# Editing a minibinder against a bacterial DUF427 protein

The target was a bacterial DUF427 domain-containing protein, and the sequence used may be one domain of it. Its binding site combined a stretch near the N-terminus with tyrosine-bearing loops and neighbouring strands.

Target sequence: MTERQVLQPSAAHPITIAPTGRRVTVTVGGAIIAQTDDALTLQESTYPAVQYIPRADVVWETLTRSATTTYCPYKGEANYYHVGGVEDAVWTYEQPYPAVAEIAGHLAFYPQGADIGLA

Starting minibinder, 68 residues: QSMREVFEKFLKENFKEKYEIVEDNGILFASSNGMTIAIMFEDKNGDYWVYVPPGAIPKKSTLEKLKR

Predicted structure:
Amino acid sequence: MTERQVLQPSAAHPITIAPTGRRVTVTVGGAIIAQTDDALTLQESTYPAVQYIPRADVVWETLTRSATTTYCPYKGEANYYHVGGVEDAVWTYEQPYPAVAEIAGHLAFYPQGADIGLA
Amino acid sequence: QSMREVFEKFLKENFKEKYEIVEDNGILFASSNGMTIAIMFEDKNGDYWVYVPPGAIPKKSTLEKLKR
Repeated sequence: MTERQVLQPSAAHPITIAPTGRRVTVTVGGAIIAQTDDALTLQESTYPAVQYIPRADVVWETLTRSATTTYCPYKGEANYYHVGGVEDAVWTYEQPYPAVAEIAGHLAFYPQGADIGLA
Repeated sequence: QSMREVFEKFLKENFKEKYEIVEDNGILFASSNGMTIAIMFEDKNGDYWVYVPPGAIPKKSTLEKLKR
């Protein structure tokens, strides 16, 4: 197997994780598929923030495991799920690297595949 | 070739926008319009790597080894 490269967050590429502090609701086609008061907000570099939702707060019957994986040298291997007929619209890091360990057990939703609202 | 020269060649071949390069702890970051478009680094074996991040939302990203 090819050795995977690992990078650490830094001032030039920061990654922060903090409680969102607001209720997060994810809907697809008008149906709530996730809702939580315990979301984490991940902010990476100059990119828009991402809501990470505890897996226990997700309606799993709506998700189908995808064979897709991607790799980030800061966060590790991402696994994907399909939702509402949209391929790879949900991702998770099942074994996140130490710098982002807090997102273990959390799922994030692709905003073009789901409506994400903060209350 | 130096890491910066290898990185600049990669950037010119793959991106048409103007970019800036900054170095932090031996890692090179290229940005365009305030957004990081590529990250260049050297592994423990002396091989050069470039990562093209997908942004905050993971899409197909690339991590590839470059020739010195």

All structures and outcomes here were computed, and none was measured.

In the starting model, binder Lys44 formed a salt bridge with target Glu3, while binder Phe41, Trp49 and Leu63 gathered around target Gln5. Binder Asp24, Phe29 and Ile39 covered the region of target Ala12 and His13, and binder Tyr51 lay against target Cys72 and Pro73. Target Tyr47 met binder Met35, Thr36 and Pro53, and target Trp91 met binder Ile57 and Pro58.

In each round, a script edited the best design so far, called the incumbent.

## Round 1: K44A/N45F

Under K44A/N45F, predicted binding to the target was far worse. In the incumbent, loop residue Lys44 paired with target Glu3, which binder Asn45 only grazed. The variant could not be placed reliably on the target. Alanine cannot form a salt bridge, so the lost charge was a plausible cause, although the new phenylalanine may also have contributed.

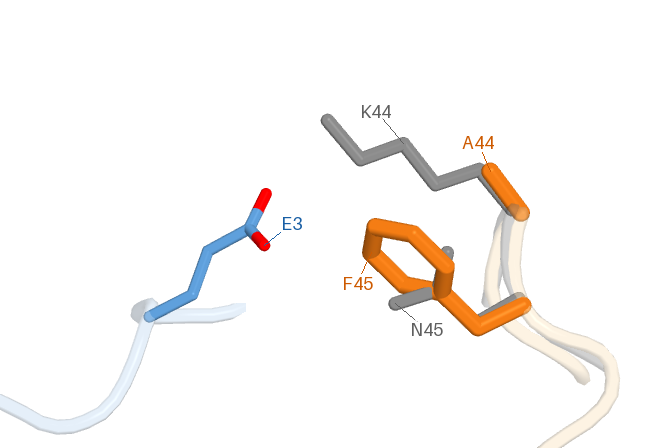
K44A/N45F overlaid on the incumbent's pose near target Glu3, with old side chains gray, new ones orange and target residues blue. Each close-up shows one of several predicted models, with close polar atoms joined by dashes; the description keeps to bonds found in a majority of the models.

## Round 2: T36I/G55F/I57E

The T36I/G55F/I57E variant was predicted to bind about as well as the incumbent, which was retained. Binder position 36 kept its hydrogen bond to target Tyr47, a backbone interaction that did not require threonine. Binder Phe55 found no steady partner. Glu57 gave up isoleucine's packing against target Trp91, Tyr110 and Pro111, only brushing Tyr110 and Gln112. Either that packing mattered little or the other edits offset its loss.

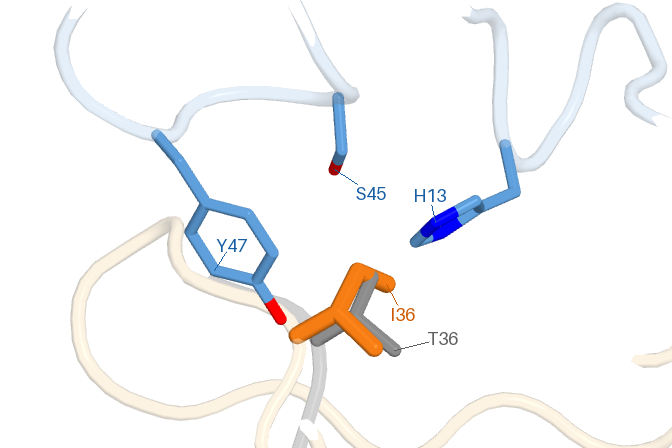
T36I with target His13, Ser45 and Tyr47.

## Round 3: M35I/T36I/G55F

For M35I/T36I/G55F, predicted affinity fell sharply. All three binder positions had bordered target Tyr47: Met35 packed against it, Thr36 made the backbone hydrogen bond and Gly55 grazed it. No dependable pose emerged. Two of the edits had been tolerated in round 2, which suggested a problem with the combination, but there were no new contacts to explain it.

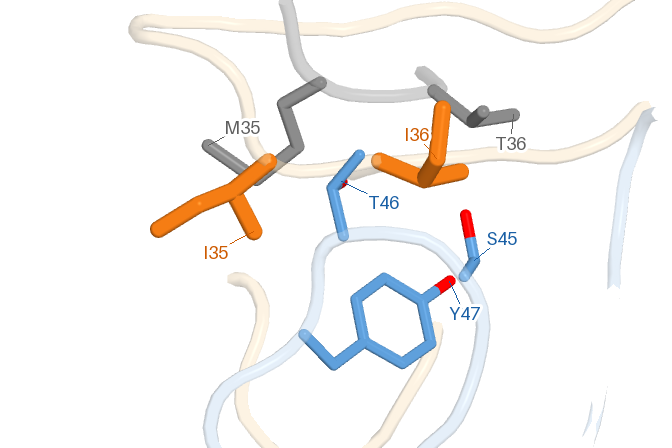
T36I and M35I with target Ser45, Thr46 and Tyr47.

## Round 4: M35I/K44H/S61L

M35I/K44H/S61L was computed to be strongly unfavorable. Binder Met35 had rested on target Tyr47, Lys44 had paired with target Glu3, and Ser61 had skimmed target Tyr71. The variant's placement was uncertain. Histidine is mostly uncharged at neutral pH, so the salt bridge was again a suspect, though not an isolated one.

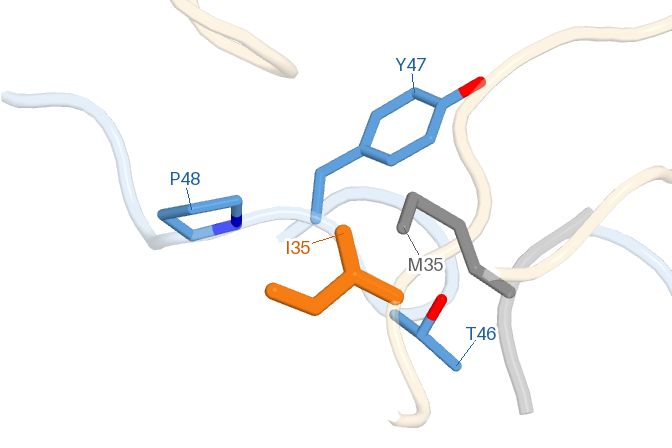
M35I with target Thr46, Tyr47 and Pro48.

## Round 5: D24H/F29V/D43E

Under D24H/F29V/D43E, modelled binding was much worse. Binder Asp24 had hydrogen-bonded to target Ser10, Phe29 had covered target Ala12 and His13, and Asp43 had just reached target Gln5. No trustworthy complex was obtained. Changing a hydrogen-bond partner while shrinking the nearby aromatic side chain may have undermined the patch around target Ala12.

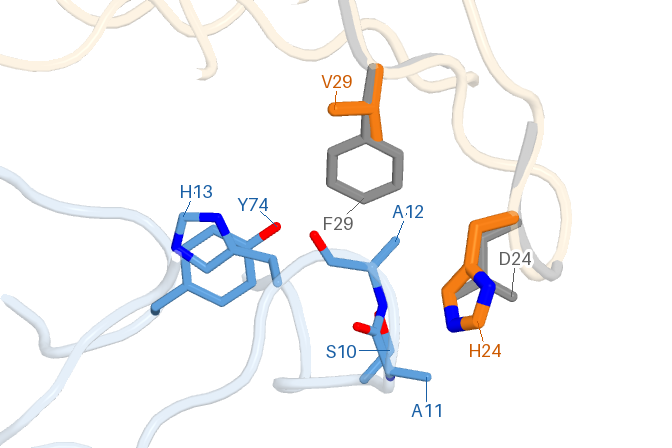
D24H and F29V overlaid on the incumbent's pose, with target Ser10, Ala11, Ala12, His13 and Tyr74.

## Round 6: G55F/A56G/K60Y

Built from the starting design, G55F/A56G/K60Y was predicted to be by far the stronger binder and became the incumbent. The new residues touched the target only lightly: Phe55 at target Tyr47 and Pro48, Gly56 at Tyr47, and Tyr60 at Tyr110. The packing of binder Ala56 against Pro48 was gone.

The clearer gains lay elsewhere. Binder Pro58 made backbone hydrogen bonds to target Thr70 and Tyr80, and binder Asp43 settled against target Gln5. Glycine permits unusual backbone angles, so moving it from position 55 to 56 may have let the loop fit differently.

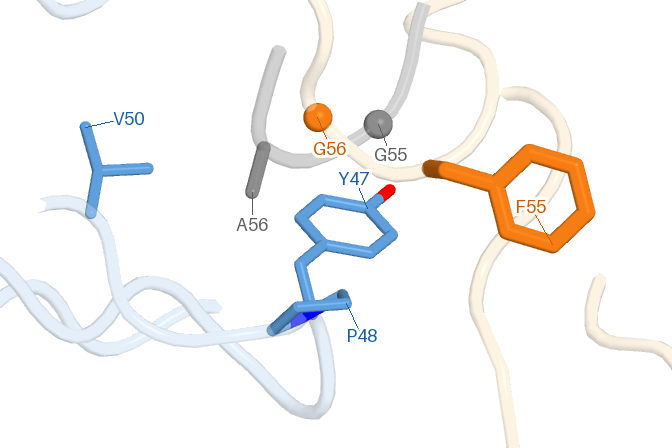
A56G and G55F with target Tyr47, Pro48 and Val50.

## Round 7: T36L/F41L/K44H

For T36L/F41L/K44H, computed affinity dropped far below the new incumbent's. Binder Leu36 packed against target Tyr47, with its backbone hydrogen bond shifted to Thr46, and Leu41 retained the contacts with target Gln5 and Leu7. His44 scarcely reached target Glu3, leaving no salt bridge. Binder Ile39 also lost target His13, and Asp43 lost target Gln5. Both the missing charge pair and a shifted strand were plausible causes.

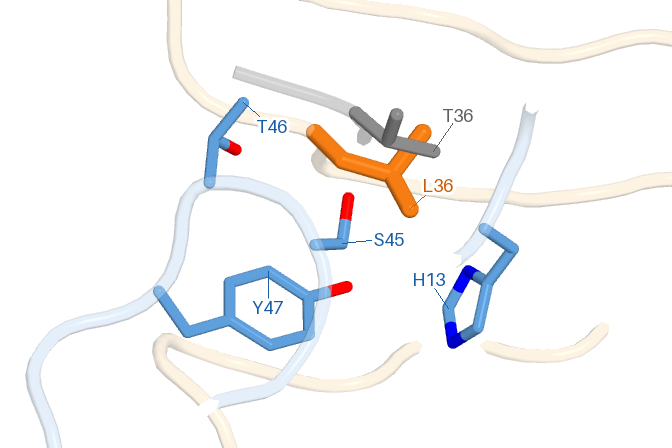
T36L with target His13, Ser45, Thr46 and Tyr47.

## Round 8: N45D/F55G/G56A

N45D/F55G/G56A was predicted to be highly unfavorable. It restored the binder's original residues at 55 and 56 while keeping Tyr60. Ala56 regained target Pro48 and Trp49 picked up target Glu3, but both Pro58 hydrogen bonds and the Asp43 packing disappeared. This suggested that the Phe55 and Gly56 pair supported the round 6 gain. Binder Asp45 made no steady contact, though its negative charge near Glu3 could also have hurt.

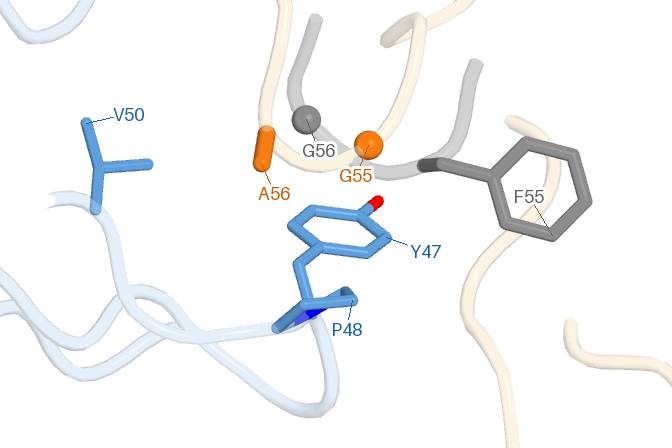
G56A and F55G with target Tyr47, Pro48 and Val50.

## Round 9: F41N/Y51F/I57T

Under F41N/Y51F/I57T, binding was expected to be far worse. Binder Asn41 traded packing against target Gln5 for a hydrogen bond, and Asp43 lost its hold on the same residue. Phe51, lacking the tyrosine hydroxyl, kept target Cys72 and Pro73 but lost Tyr74. Thr57 still met target Tyr110, and Pro58 gained packing against target Tyr80. The new interactions apparently did not repay the loss of nonpolar surface and of the Tyr74 contact.

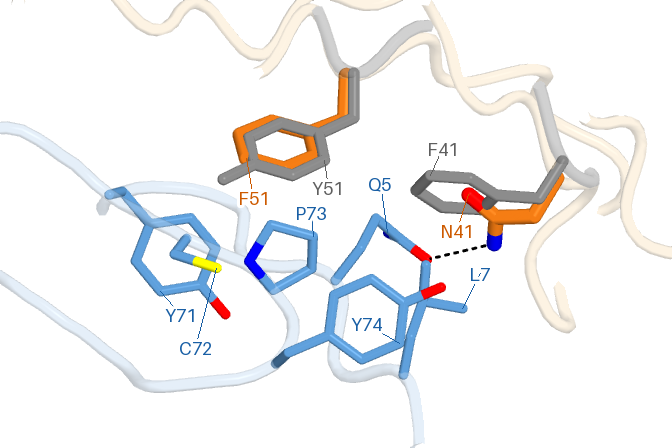
Y51F and F41N with target Gln5, Leu7, Tyr71, Cys72, Pro73 and Tyr74.

## Round 10: W49T/Y51L/Y60I

The W49T/Y51L/Y60I variant was modelled as a much weaker binder than the incumbent. Binder Trp49 had covered target Gln5, Tyr51 had spanned target Cys72 to Tyr74, and Tyr60 had brushed target Tyr110. With all three rings removed, no reliable pose remained. The smaller branched side chains probably could not replace those broad, flat surfaces.

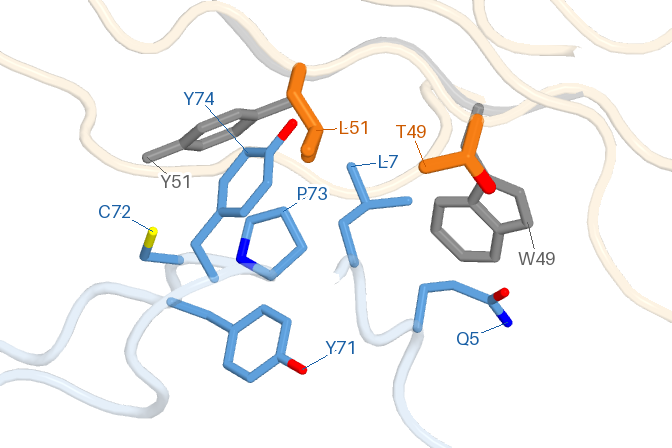
Y51L and W49T overlaid on the incumbent's pose, with target Gln5, Leu7, Tyr71, Cys72, Pro73 and Tyr74.

## Round 11: F29L/P53V/L63F

For F29L/P53V/L63F, predicted affinity fell. Binder Leu29 held target Ala12 but no longer reached His13, while Val53 stayed on target Tyr47. Phe63 added target Gln5 and Pro73 to the existing Tyr71 contact, and Ile27 gained target Leu7. However, binder Tyr51 lost target Tyr74, and Pro58 lost its hydrogen bond to target Thr70. The added packing seemed to be worth less than the interactions given up.

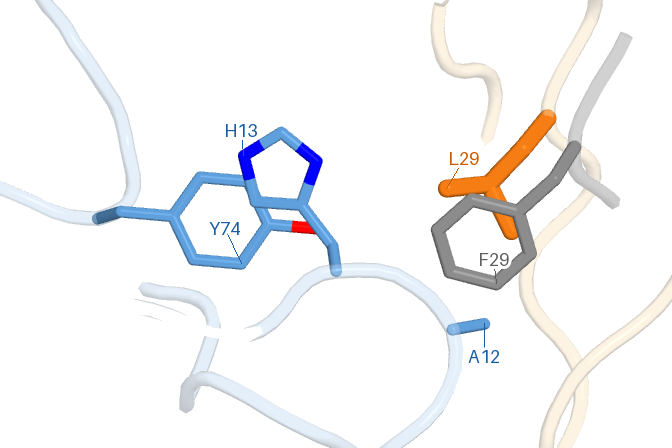
F29L with target Ala12, His13 and Tyr74.

## Round 12: M35I/P54Y

M35I/P54Y was favorable in the prediction, and both edits were carried forward. Binder Ile35 packed against target Tyr47 as methionine had, while Tyr54, like the proline before it, had no steady target contact. Binder Phe55 now rested on Tyr47, although Pro58 lost both backbone hydrogen bonds.

Removing the proline may have freed the loop to bring Phe55 closer, but neither edit was tested alone. The result also showed that M35I, present in two earlier losing variants, was acceptable in this setting.

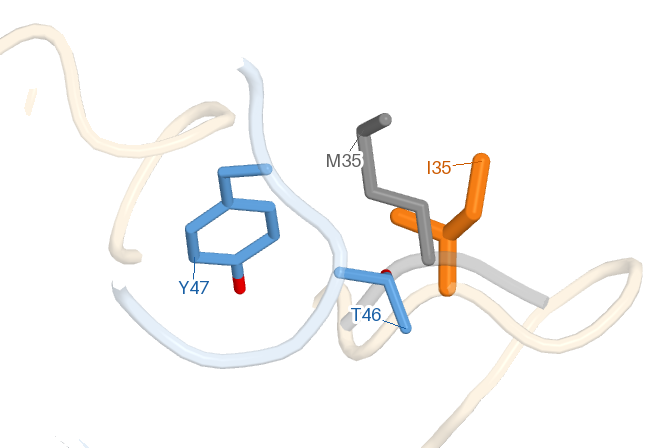
M35I with target Thr46 and Tyr47.

## Round 13: K44Y/P58F

Under K44Y/P58F, computed binding was far worse. In the incumbent, Lys44 paired with target Glu3 and Pro58 lay against target Trp91. The variant had no well-defined placement. One edit removed a charge, and the other swapped a compact, backbone-restraining ring for a bulky side chain, so either could have been responsible.

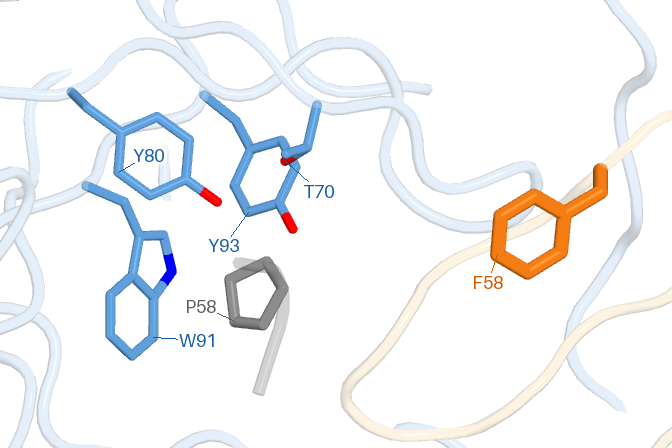
P58F overlaid on the incumbent's pose, with target Thr70, Tyr80, Trp91 and Tyr93.

## Round 14: I35N/Y51W

Compared with the incumbent, I35N/Y51W was predicted to be the weaker binder. Binder Asn35 hydrogen-bonded to target Thr46 instead of packing against Tyr47. Trp51 kept target Cys72 and Pro73 but exchanged Tyr74 for Tyr71. A polar side chain may have been a poor substitute for nonpolar cover on Tyr47, and the larger ring may have fitted its loop less well.

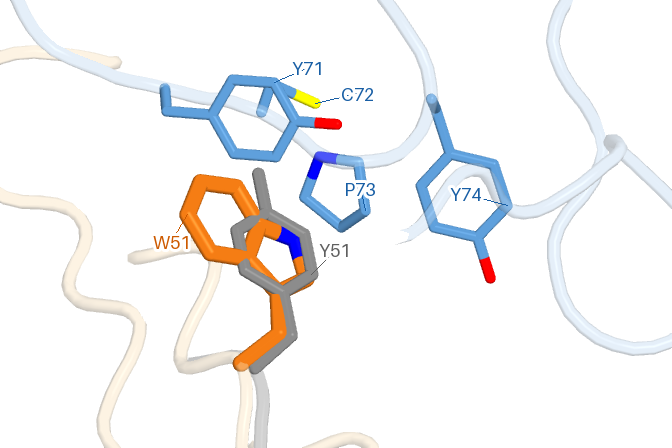
Y51W with target Tyr71, Cys72, Pro73 and Tyr74.

## Round 15: I39Y/Y51V/P58Q

For I39Y/Y51V/P58Q, modelled affinity fell steeply. Binder Ile39 and Tyr51 had both contacted target Tyr74, and Pro58 had sat against target Trp91. The variant could not be positioned with confidence. Enlarging one partner of Tyr74 while shrinking the other probably disturbed the fit, and glutamine may have loosened the binder's loop.

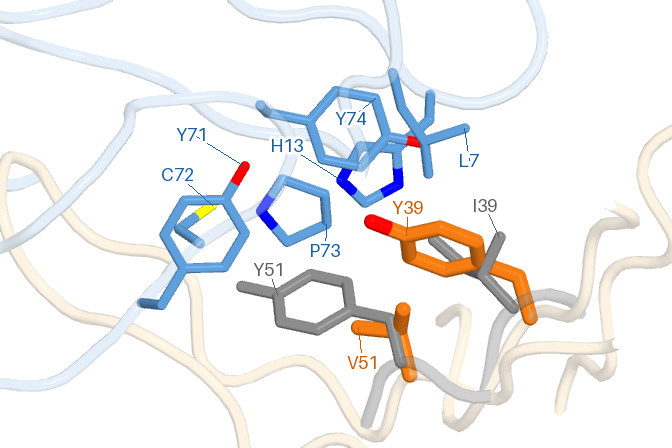
Y51V and I39Y overlaid on the incumbent's pose, with target Leu7, His13, Tyr71, Cys72, Pro73 and Tyr74.

## Round 16: F41L/I57V

F41L/I57V had essentially no effect on predicted binding, so the incumbent stayed. Binder Leu41 preserved the packing against target Gln5 and Leu7, Val57 remained on target Tyr110, and Ile27 gained a contact with Leu7. Smaller nonpolar side chains appeared sufficient at both positions, which made F41L a less likely cause of the round 7 decline.

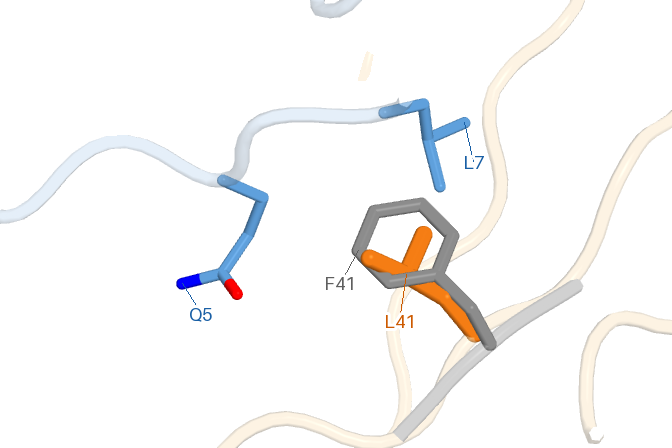
F41L with target Gln5 and Leu7.

## Round 17: F41K/D43P/F55I

Under F41K/D43P/F55I, predicted binding was much worse. Binder Phe41 had covered target Gln5 and Leu7, Asp43 had met Gln5, and Phe55 had rested on target Tyr47. No convincing pose was found. Possible causes included a charge against nonpolar Leu7, a proline interrupting the binder strand's hydrogen bonding, and the loss of a ring beside Tyr47.

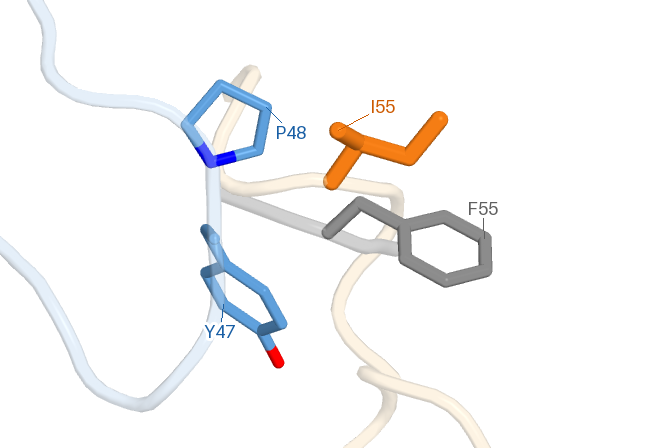
F55I with target Tyr47 and Pro48.

## The resulting design

The best design was the round 12 variant, which carried M35I/P54Y/G55F/A56G/K60Y. It was predicted to bind far better than the start, and its interface was modelled with confidence.

Final sequence: QSMREVFEKFLKENFKEKYEIVEDNGILFASSNGITIAIMFEDKNGDYWVYVPYFGIPKYSTLEKLKR

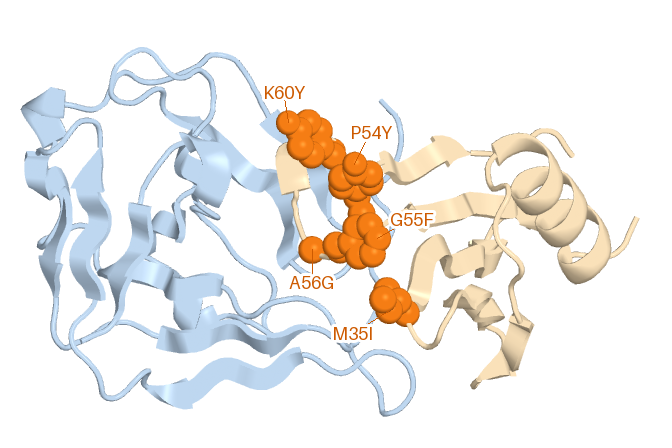
The final complex, with the target pale blue, the binder pale orange and the side chains changed from the start as orange spheres.

## What this target wants from a binder

The predictions favored lysine at binder position 44, opposite target Glu3, and tyrosine at 51, against target Cys72, Pro73 and Tyr74. Every variant that replaced either fared worse, as did those that replaced binder Phe29, over target Ala12 and His13, or Pro58, on target Trp91. Because edits always came in groups, these preferences were inferences.

Around target Tyr47, the predictions favored nonpolar cover from binder Ile35, Pro53 and Phe55, a backbone hydrogen bond from position 36, and a flexible glycine at 56. Binder Ile39 bridged target His13 and Tyr74, while Asp43 and Trp49 flanked target Gln5. In the final model, binder Lys59 also engaged target Tyr80, Glu87 and Asp88, and Tyr60 lay on target Tyr110. Positions 41 and 57 tolerated smaller nonpolar residues.

The predictions argued against removing the charge at 44, putting polar residues at 35 or 41, and stripping several aromatic rings at once. An extra contact or hydrogen bond was not enough when established packing was lost with it.